Substitutions in a minibinder against a nucleotidyltransferase family protein

The target was a nucleotidyltransferase family protein from Pseudomonadota, or possibly one domain of it.

Target sequence: MSEALEHHLVQAIQRNRWNALILSRAAQLGFEDWWLTAGCIAQSVWNVACDRDIHAGILDYDLFYFDPDTSWDAENEVISEAARIFSDVPVEVQVRNQARVPLWYEKKFGISFGSVHRASDGIDRFPCATVAVGVRLLNEKLEVYSPFGLTSLFEGVLKPNRTLPIPDVYEEKTRRWQREWPHLRREPW

Starting binder sequence: MKLRRRMTKREVKELIAELRKKADETGDMRYADAASMAIKARVYSKTDEVDLSEVYDKYGDLFEDQ

This is the structural model for those sequences.
């Protein structure tokens, strides 16, 4: 069951030209610990389910990485390098050092994010478990990270992840997604 | 801090530093997002003139005076 869902996920991801290009080049940033994740992954699956253009409605492509150097100079250089590597990709590729999330999260939300030791820690803490999925190219094979499984993603069921108490973020995002992909069903926080 | 639609590469580098500082001071990551977009615009510019129109249109409300 899960191997079949991973196969379908990989197929949907590879049909999205921008996902495919980002996955093929992301290692050029020089980090081994990275994942393409969240909306660009999940929304490709939903576009297949809706028989839509695979790229439809996908605004951002989120690339998580882990760098213990949390200085702005380090992140600015990664952003500069990503801009060069993805200069021919006409969508917004957002590179995000997961090690920096704890430094700003409490100011924004009034709660601690928790320690971060790898890029997947950020995926584990998404407020919607359904989109907590990462993909990366490792040794010429796509690797899938799905800490909550893939069933809800393919069933079109948006489920909360209450690891962090941010119900307003969950409600806002899931209502917005439901408007764009009407087959989606929301579980309440 | 001042934002214009066209700025020199040196001016944009200074703007990026100010935006990063403001992100740290406020916790408002819109400042960091604006800095990231400005970095990309600076990288893509083939001359000393950087086109910040997209930054201006999307994040102009973060800047008070011109």
């Amino acid at each position: 069951m899960s191997e079949a869902l991973e196969h379908h996920l990989v197929q949907a991801i590879q049909r999205n030209r921008w996902n495919a290009l980002i996955l093929s080049r992301a290692a050029q940033l020089g980090f081994e610990d990275w994942w393409l994740t969240a909306g660009c992954i999940a929304q490709s699956v939903w576009n297949v389910a809706c028989d839509r253009d695979i790229h439809a409605g996908i605004l951002d492509y989120d690339l998580f990485y882990f760098d213990p150097d949390t200085s702005w100079d380090a992140e600015n250089e990664v952003i500069s390098e990503a801009a060069r590597i993805f200069s021919d990709v006409p969508v917004e590729v957002q590179v995000r050092n997961q090690a920096r999330v704890p430094l700003w999260y409490e100011k924004k939300f009034g709660i601690s994010f928790g320690s971060v030791h790898r890029a997947s820690d950020g995926i584990d803490r998404f407020p919607c478990a359904t989109v907590a999925v990462g993909v990366r190219l490792l040794n010429e094979k796509l690797e899938v990270y799905s800490p909550f499984g893939l069933t809800s993603l393919f069933e079109g069921v948006l489920k909360p992840n209450r690891t962090l108490p941010i119900p307003d973020v969950y409600e806002e995002k899931t209502r917005r997604w439901q408007r764009e992909w009407p087959h989606l069903r929301r579980e309440p926080w | 801090m001042k934002l214009r639609r066209r700025m020199t590469k040196r001016e944009v580098k200074e703007l990026i530093a100010e935006l990063r500082k403001k992100a740290d001071e406020t916790g408002d990551m819109r400042y960091a997002d604006a800095a990231s977009m400005a970095i990309k615009a600076r990288v893509y510019s083939k001359t000393d003139e950087v086109d910040l129109s997209e930054v201006y249109d999307k994040y102009g409300d973060l800047f008070e005076d011109q």

Every structure and every effect on binding described here was computed, and none was measured.

The first variant was D33L+K40R, both in the binder's second helix. D33 had formed a salt bridge with target R96, while K40 lay against target I79 and A83, paired with E92 and hydrogen-bonded to the backbone of V93. The predicted effect was strongly negative, and no reliable binding pose emerged. Leucine cannot pair with R96, and arginine's broader tip may have fitted poorly in the lysine's place, but either substitution could have been responsible.

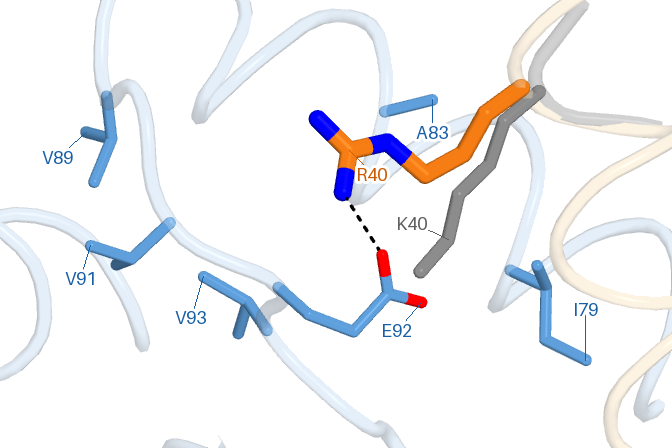
K40R is shown near target I79, A83, E92 and V93, with the old side chain in gray, the new one in orange and target residues in blue. These views use one predicted model apiece and draw its polar contacts as dashes; only those that persist from model to model count as bonds in the text.

Y44R came further along that helix, where the tyrosine rested on target A83 and S87 and hydrogen-bonded to the A83 backbone. Computed binding stayed about level. Arginine reproduced those contacts, and binder V43 picked up target R84. Apparently a long side chain with a hydrogen-bond donor could stand in for the ring. The starting sequence remained the working design.

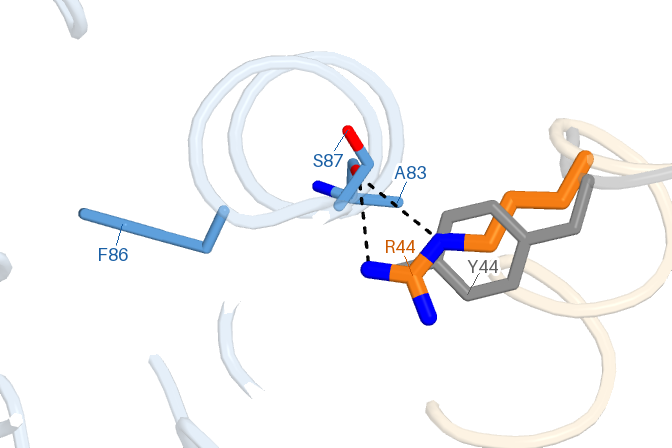
Y44R is shown with target A83, F86 and S87.

M29F+K40H changed the methionine that leaned on target W104, along with the lysine that reached E92 and V93. Predicted affinity was much lower, and the binder could not be placed with confidence. Histidine is shorter than lysine and mostly uncharged, so it may have failed to reach or pair with E92, though the phenylalanine's share was unknown.

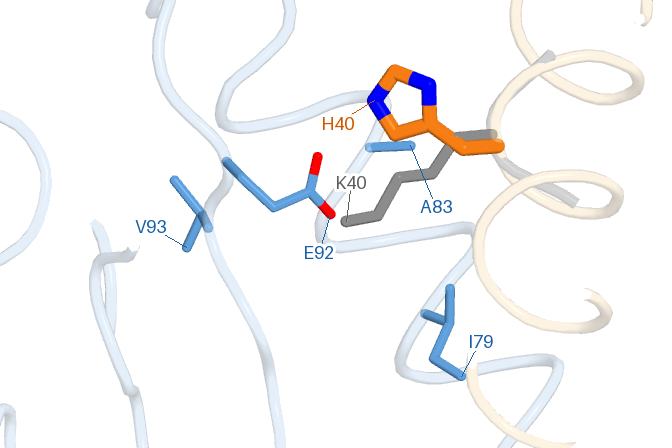
K40H, laid onto the earlier design's pose, is shown with target I79, A83, E92 and V93.

D33P replaced only the aspartate paired with target R96. It was expected to hurt, and the modelled pose was uncertain. Proline offers arginine no polar partner and can also disturb a helix, and either could have accounted for the loss.

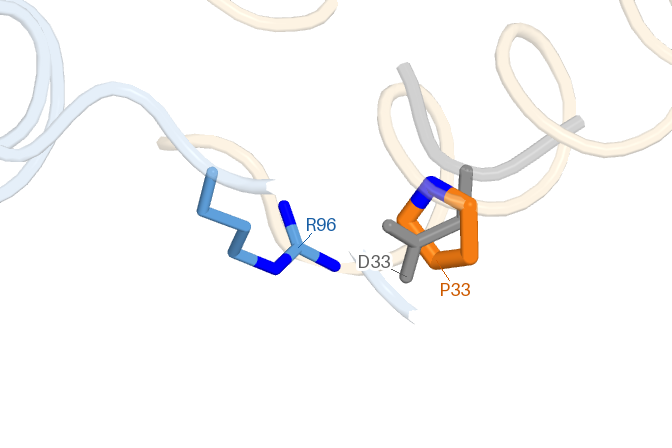
D33P is shown with target R96.

In the binder's first helix, E25Q altered a glutamate that only grazed target K107. This was predicted to be harmless, though no improvement. Glutamine made the same faint contact, suggesting that the negative charge had contributed little. The substitution was not kept.

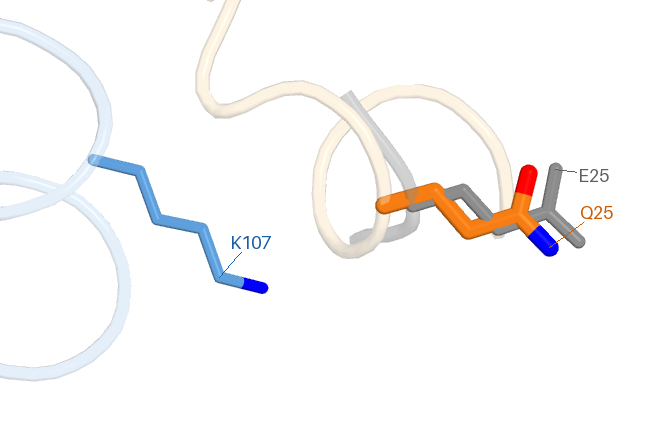
E25Q is shown with target K107.

S36A removed the hydroxyl from a second-helix serine that sat against target I79. Computed binding went up. Alanine touched the same residue, so no new contact explained the gain. Plausibly its methyl group suited the nonpolar isoleucine better, and alanine also favors a helix more than serine does. This variant became the working design.

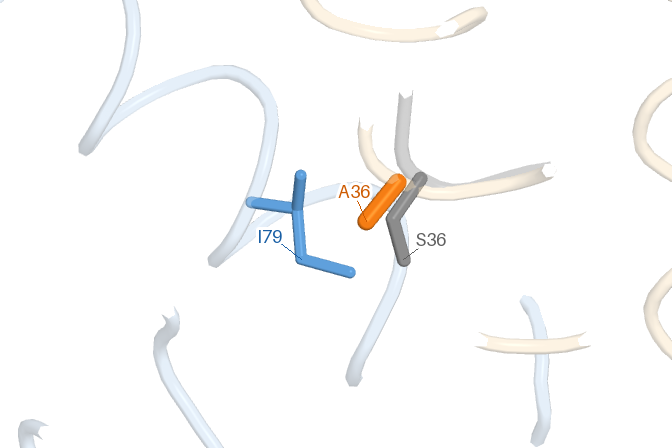
S36A is shown with target I79.

R20L+I39W involved both helices. In the working design, R20 lay on target W72, formed a salt bridge with E75 and hydrogen-bonded to N76, while sitting near the like charge of R100. Binder I39 nestled against target N76, I79 and S80. The pair was predicted to be very harmful and gave no dependable pose. Leucine could not supply the arginine's polar bonds, and tryptophan may have been too large to lie against the target helix, but the two effects could not be separated.

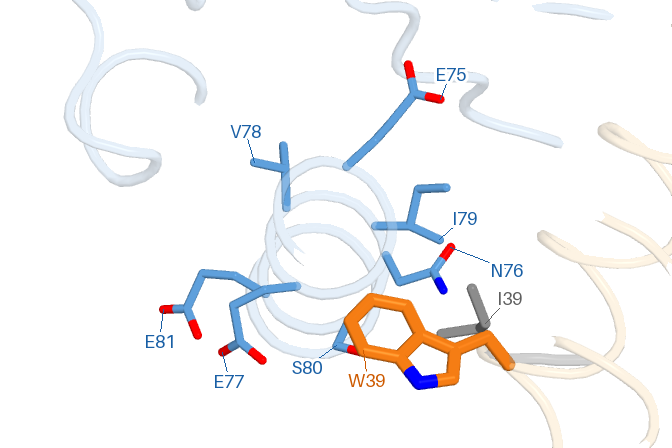
I39W, laid onto the earlier design's pose, is shown with the target stretch from E75 to E81, including N76, I79 and S80.

I16R changed a first-helix isoleucine that just brushed target N76. Predicted affinity fell sharply, with no trustworthy model of the complex. So slight a contact did not explain this. The isoleucine may have helped hold the binder's own helices together, a job poorly suited to a charged residue.

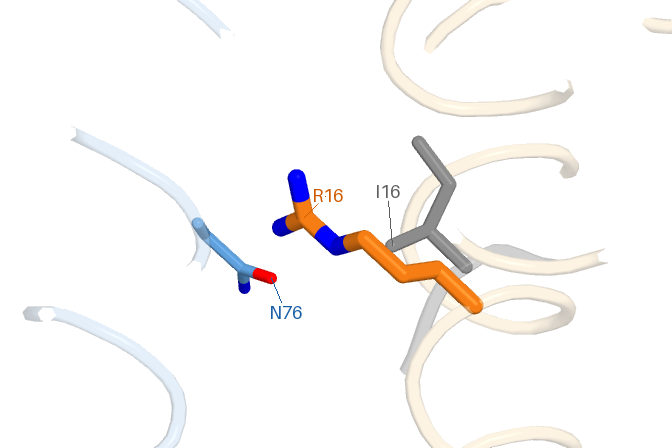
I16R is shown with target N76.

K40H was then made alone, replacing the lysine that crossed target I79 and A83 to reach E92 and the V93 backbone. Its predicted effect was strongly negative, and the pose was again unresolved. Histidine here was thus enough for a large loss without M29F. The position probably depended on lysine's combination of a slender, flexible stem and a charged tip.

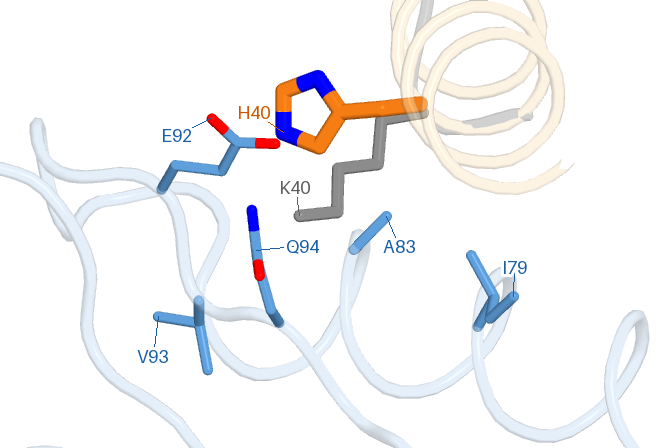
K40H is shown with target I79, A83, E92, V93 and Q94.

D33E+V43L lengthened two side chains while keeping their character. The aspartate had paired with target R96, and the valine had sat against target S80 and A83. Computed binding went far down, and no convincing pose was found. Extra length at either site may have upset a close fit, so even conservative substitutions could not be assumed safe.

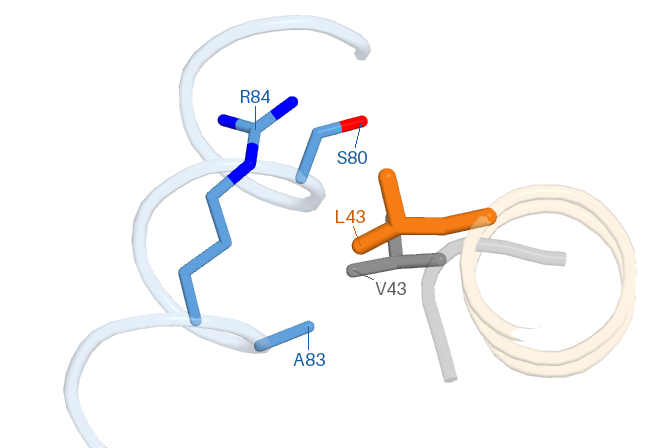
V43L is shown with target S80, A83 and R84.

R20L+E25S replaced the arginine that engaged target W72, E75 and N76, and the glutamate at the fringe of K107. The combination was expected to hurt badly, and it left the binder's placement in doubt. Because E25Q had mattered little and both variants with R20L had fared poorly, suspicion fell on the leucine, which could make no hydrogen bond to N76. It was never tested alone, however.

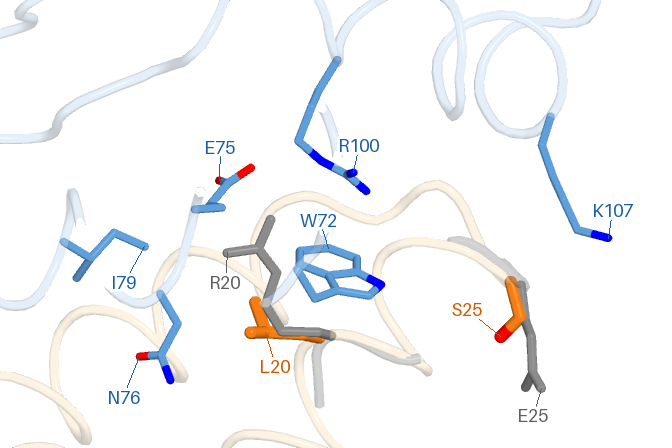
R20L+E25S is shown with target W72, E75, N76, I79, R100 and K107.

A36Y put a large aromatic residue in place of the alanine beside target I79. Predicted affinity was lower. Tyrosine kept I79, reached Q94 and V95 on a target strand, and hydrogen-bonded to the backbones of V93 and V95. Meanwhile, binder K40 lost both its contact with A83 and its bond to V93. The rigid ring may have crowded the lysine, gaining contacts at a neighbor's expense.

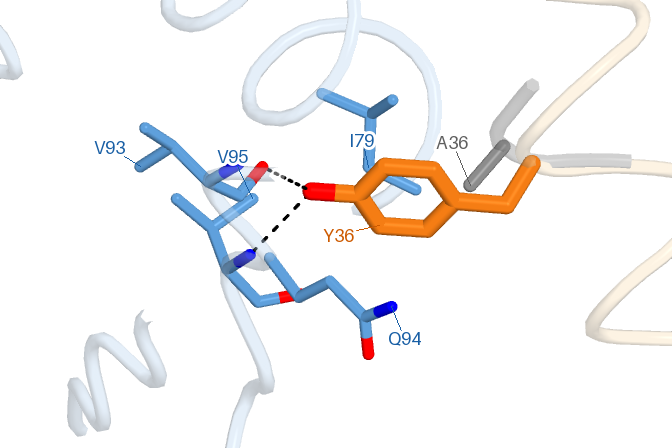
A36Y is shown with target I79, V93, Q94 and V95.

D33Y+A36V enlarged both the aspartate that paired with target R96 and the alanine next to I79. The predicted effect was negative. Y33 gave up the salt bridge and only skimmed target K108, while V36 still touched I79. Binder M29 gained contact with K108, and K40 came away from A83. Losing a polar partner for R96 was a plausible cause, though the branched valine may also have contributed.

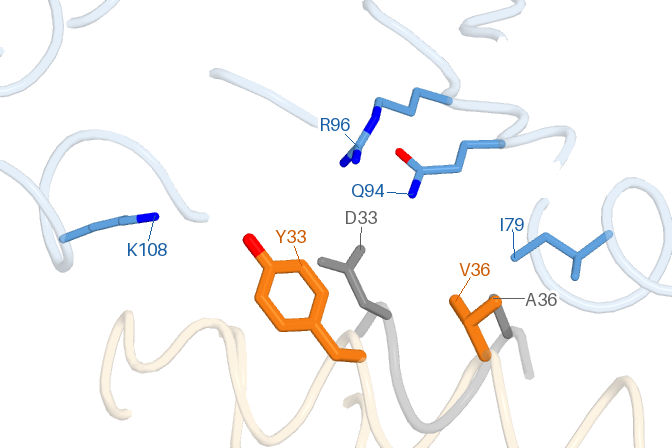
D33Y+A36V is shown with target I79, Q94, R96 and K108.

A17L enlarged a first-helix alanine that had marginal contact with target W72. Computed binding dropped steeply. Leucine touched W72 just as lightly, so the contacts offered no explanation, and the working design kept its alanine.

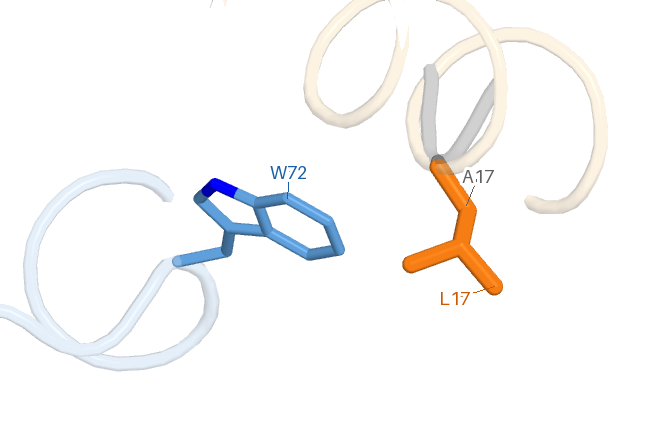
A17L is shown with target W72.

D33N exchanged the aspartate in the salt bridge with target R96 for its neutral amide counterpart. This was predicted to be helpful. Asparagine held R96 through a hydrogen bond, although binder K40 lost its bond to the V93 backbone. The contacts alone did not explain the gain, but a neutral group costs less to strip of water. Together with the other variants here, the result suggested that a short polar side chain mattered more than charge. D33N joined S36A in the working design.

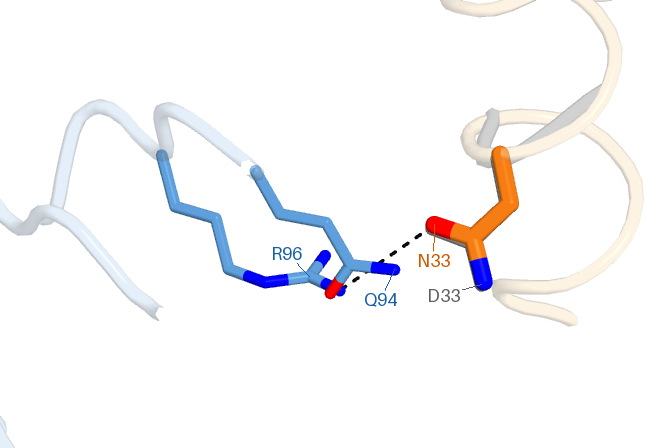
D33N is shown with target Q94 and R96.

R20W+A36Q replaced the arginine that contacted target W72, E75 and N76 close to R100, and the alanine against target I79. Predicted affinity was higher. W20 spread across target W72, E75, I79, R100 and W104 and still hydrogen-bonded to N76. Q36 kept I79, reached Q94 and V95, and bonded to the V95 backbone. Binder D24 also gained contact with target L103 and a hydrogen bond to W104, and binder A32 settled against W104.

Tryptophan probably filled this partly aromatic patch while removing a positive charge near R100, and unlike leucine it retained a hydrogen-bond donor. Flexible glutamine may have reached the strand with less crowding than tyrosine. Neither could be credited alone, and both entered the working design.

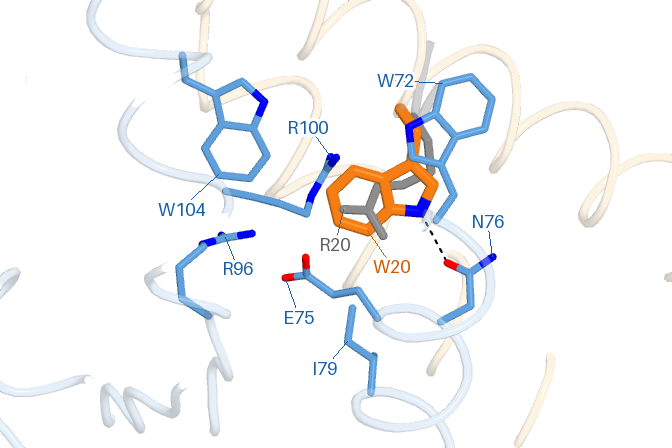
R20W is shown with target W72, E75, N76, I79, R96, R100 and W104.

E25G removed the side chain that lay at the edge of target K107. The predicted effect was neutral. Glycine remained barely in contact with K107, and binder W20 lost its contact with target R100 at no evident cost. As with E25Q, this side chain seemed to matter little, and the working design stayed as it was.

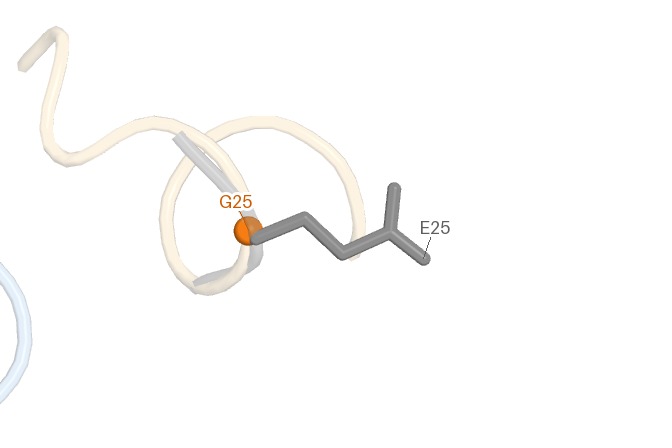
E25G is shown with no target residue close enough to be drawn.

A17Q placed a longer, polar side chain where alanine had lightly touched target W72. Computed binding was essentially unchanged. Glutamine also only grazed W72, and it was not kept. Its tolerance suggested that size alone had not been the trouble with leucine, although the two were tested in different working designs.

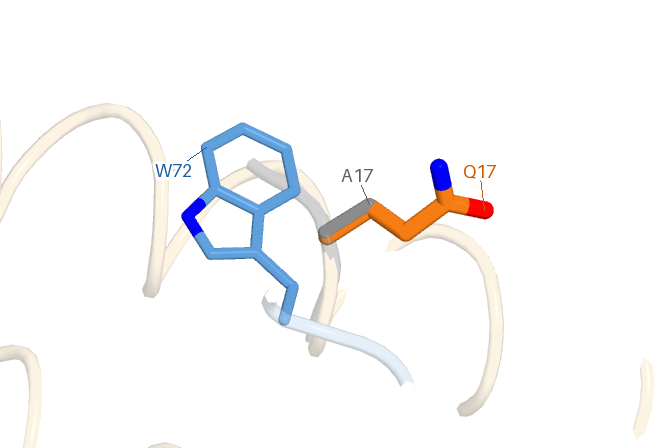
A17Q is shown with target W72.

The best design overall differed from the start by R20W+D33N+S36Q, with position 36 having passed through alanine. Its predicted affinity was much higher than that of the starting binder, and its interface was modelled with confidence.

Final binder sequence: MKLRRRMTKREVKELIAELWKKADETGDMRYANAAQMAIKARVYSKTDEVDLSEVYDKYGDLFEDQ

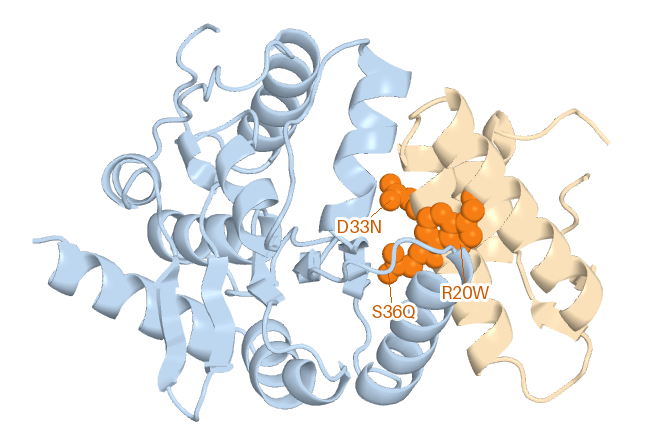
The whole final complex is shown with the target in pale blue, the binder in pale orange and the side chains that differ from the start as orange spheres.

For this target, the predictions favored a broad aromatic side chain with a hydrogen-bond donor at binder position 20, covering target W72, I79 and W104 and bonding to N76. They favored it together with a flexible amide at 36 that reached the target's V95 backbone, although alanine there had also improved on serine. Position 33 did best with a short, neutral, polar partner for target R96. Position 40 favored lysine, which in the final model paired with target E92 and again bonded to the V93 backbone.

Around these, binder D24 bonded to target W72, R100 and W104, M29 and A32 lay against W104, and the compact, nonpolar I39 and V43 lined the target helix from N76 to A83, though none of these was tested alone. Position 44 accepted tyrosine or arginine beside target A83, and position 25 tolerated glutamine or glycine. The predictions argued against arginine at 16, leucine at 17, proline at 33, tyrosine at 36 and histidine at 40. With less certainty, since they appeared only in pairs, they also discouraged leucine at 20, larger side chains at 33, 39 and 43, and arginine at 40.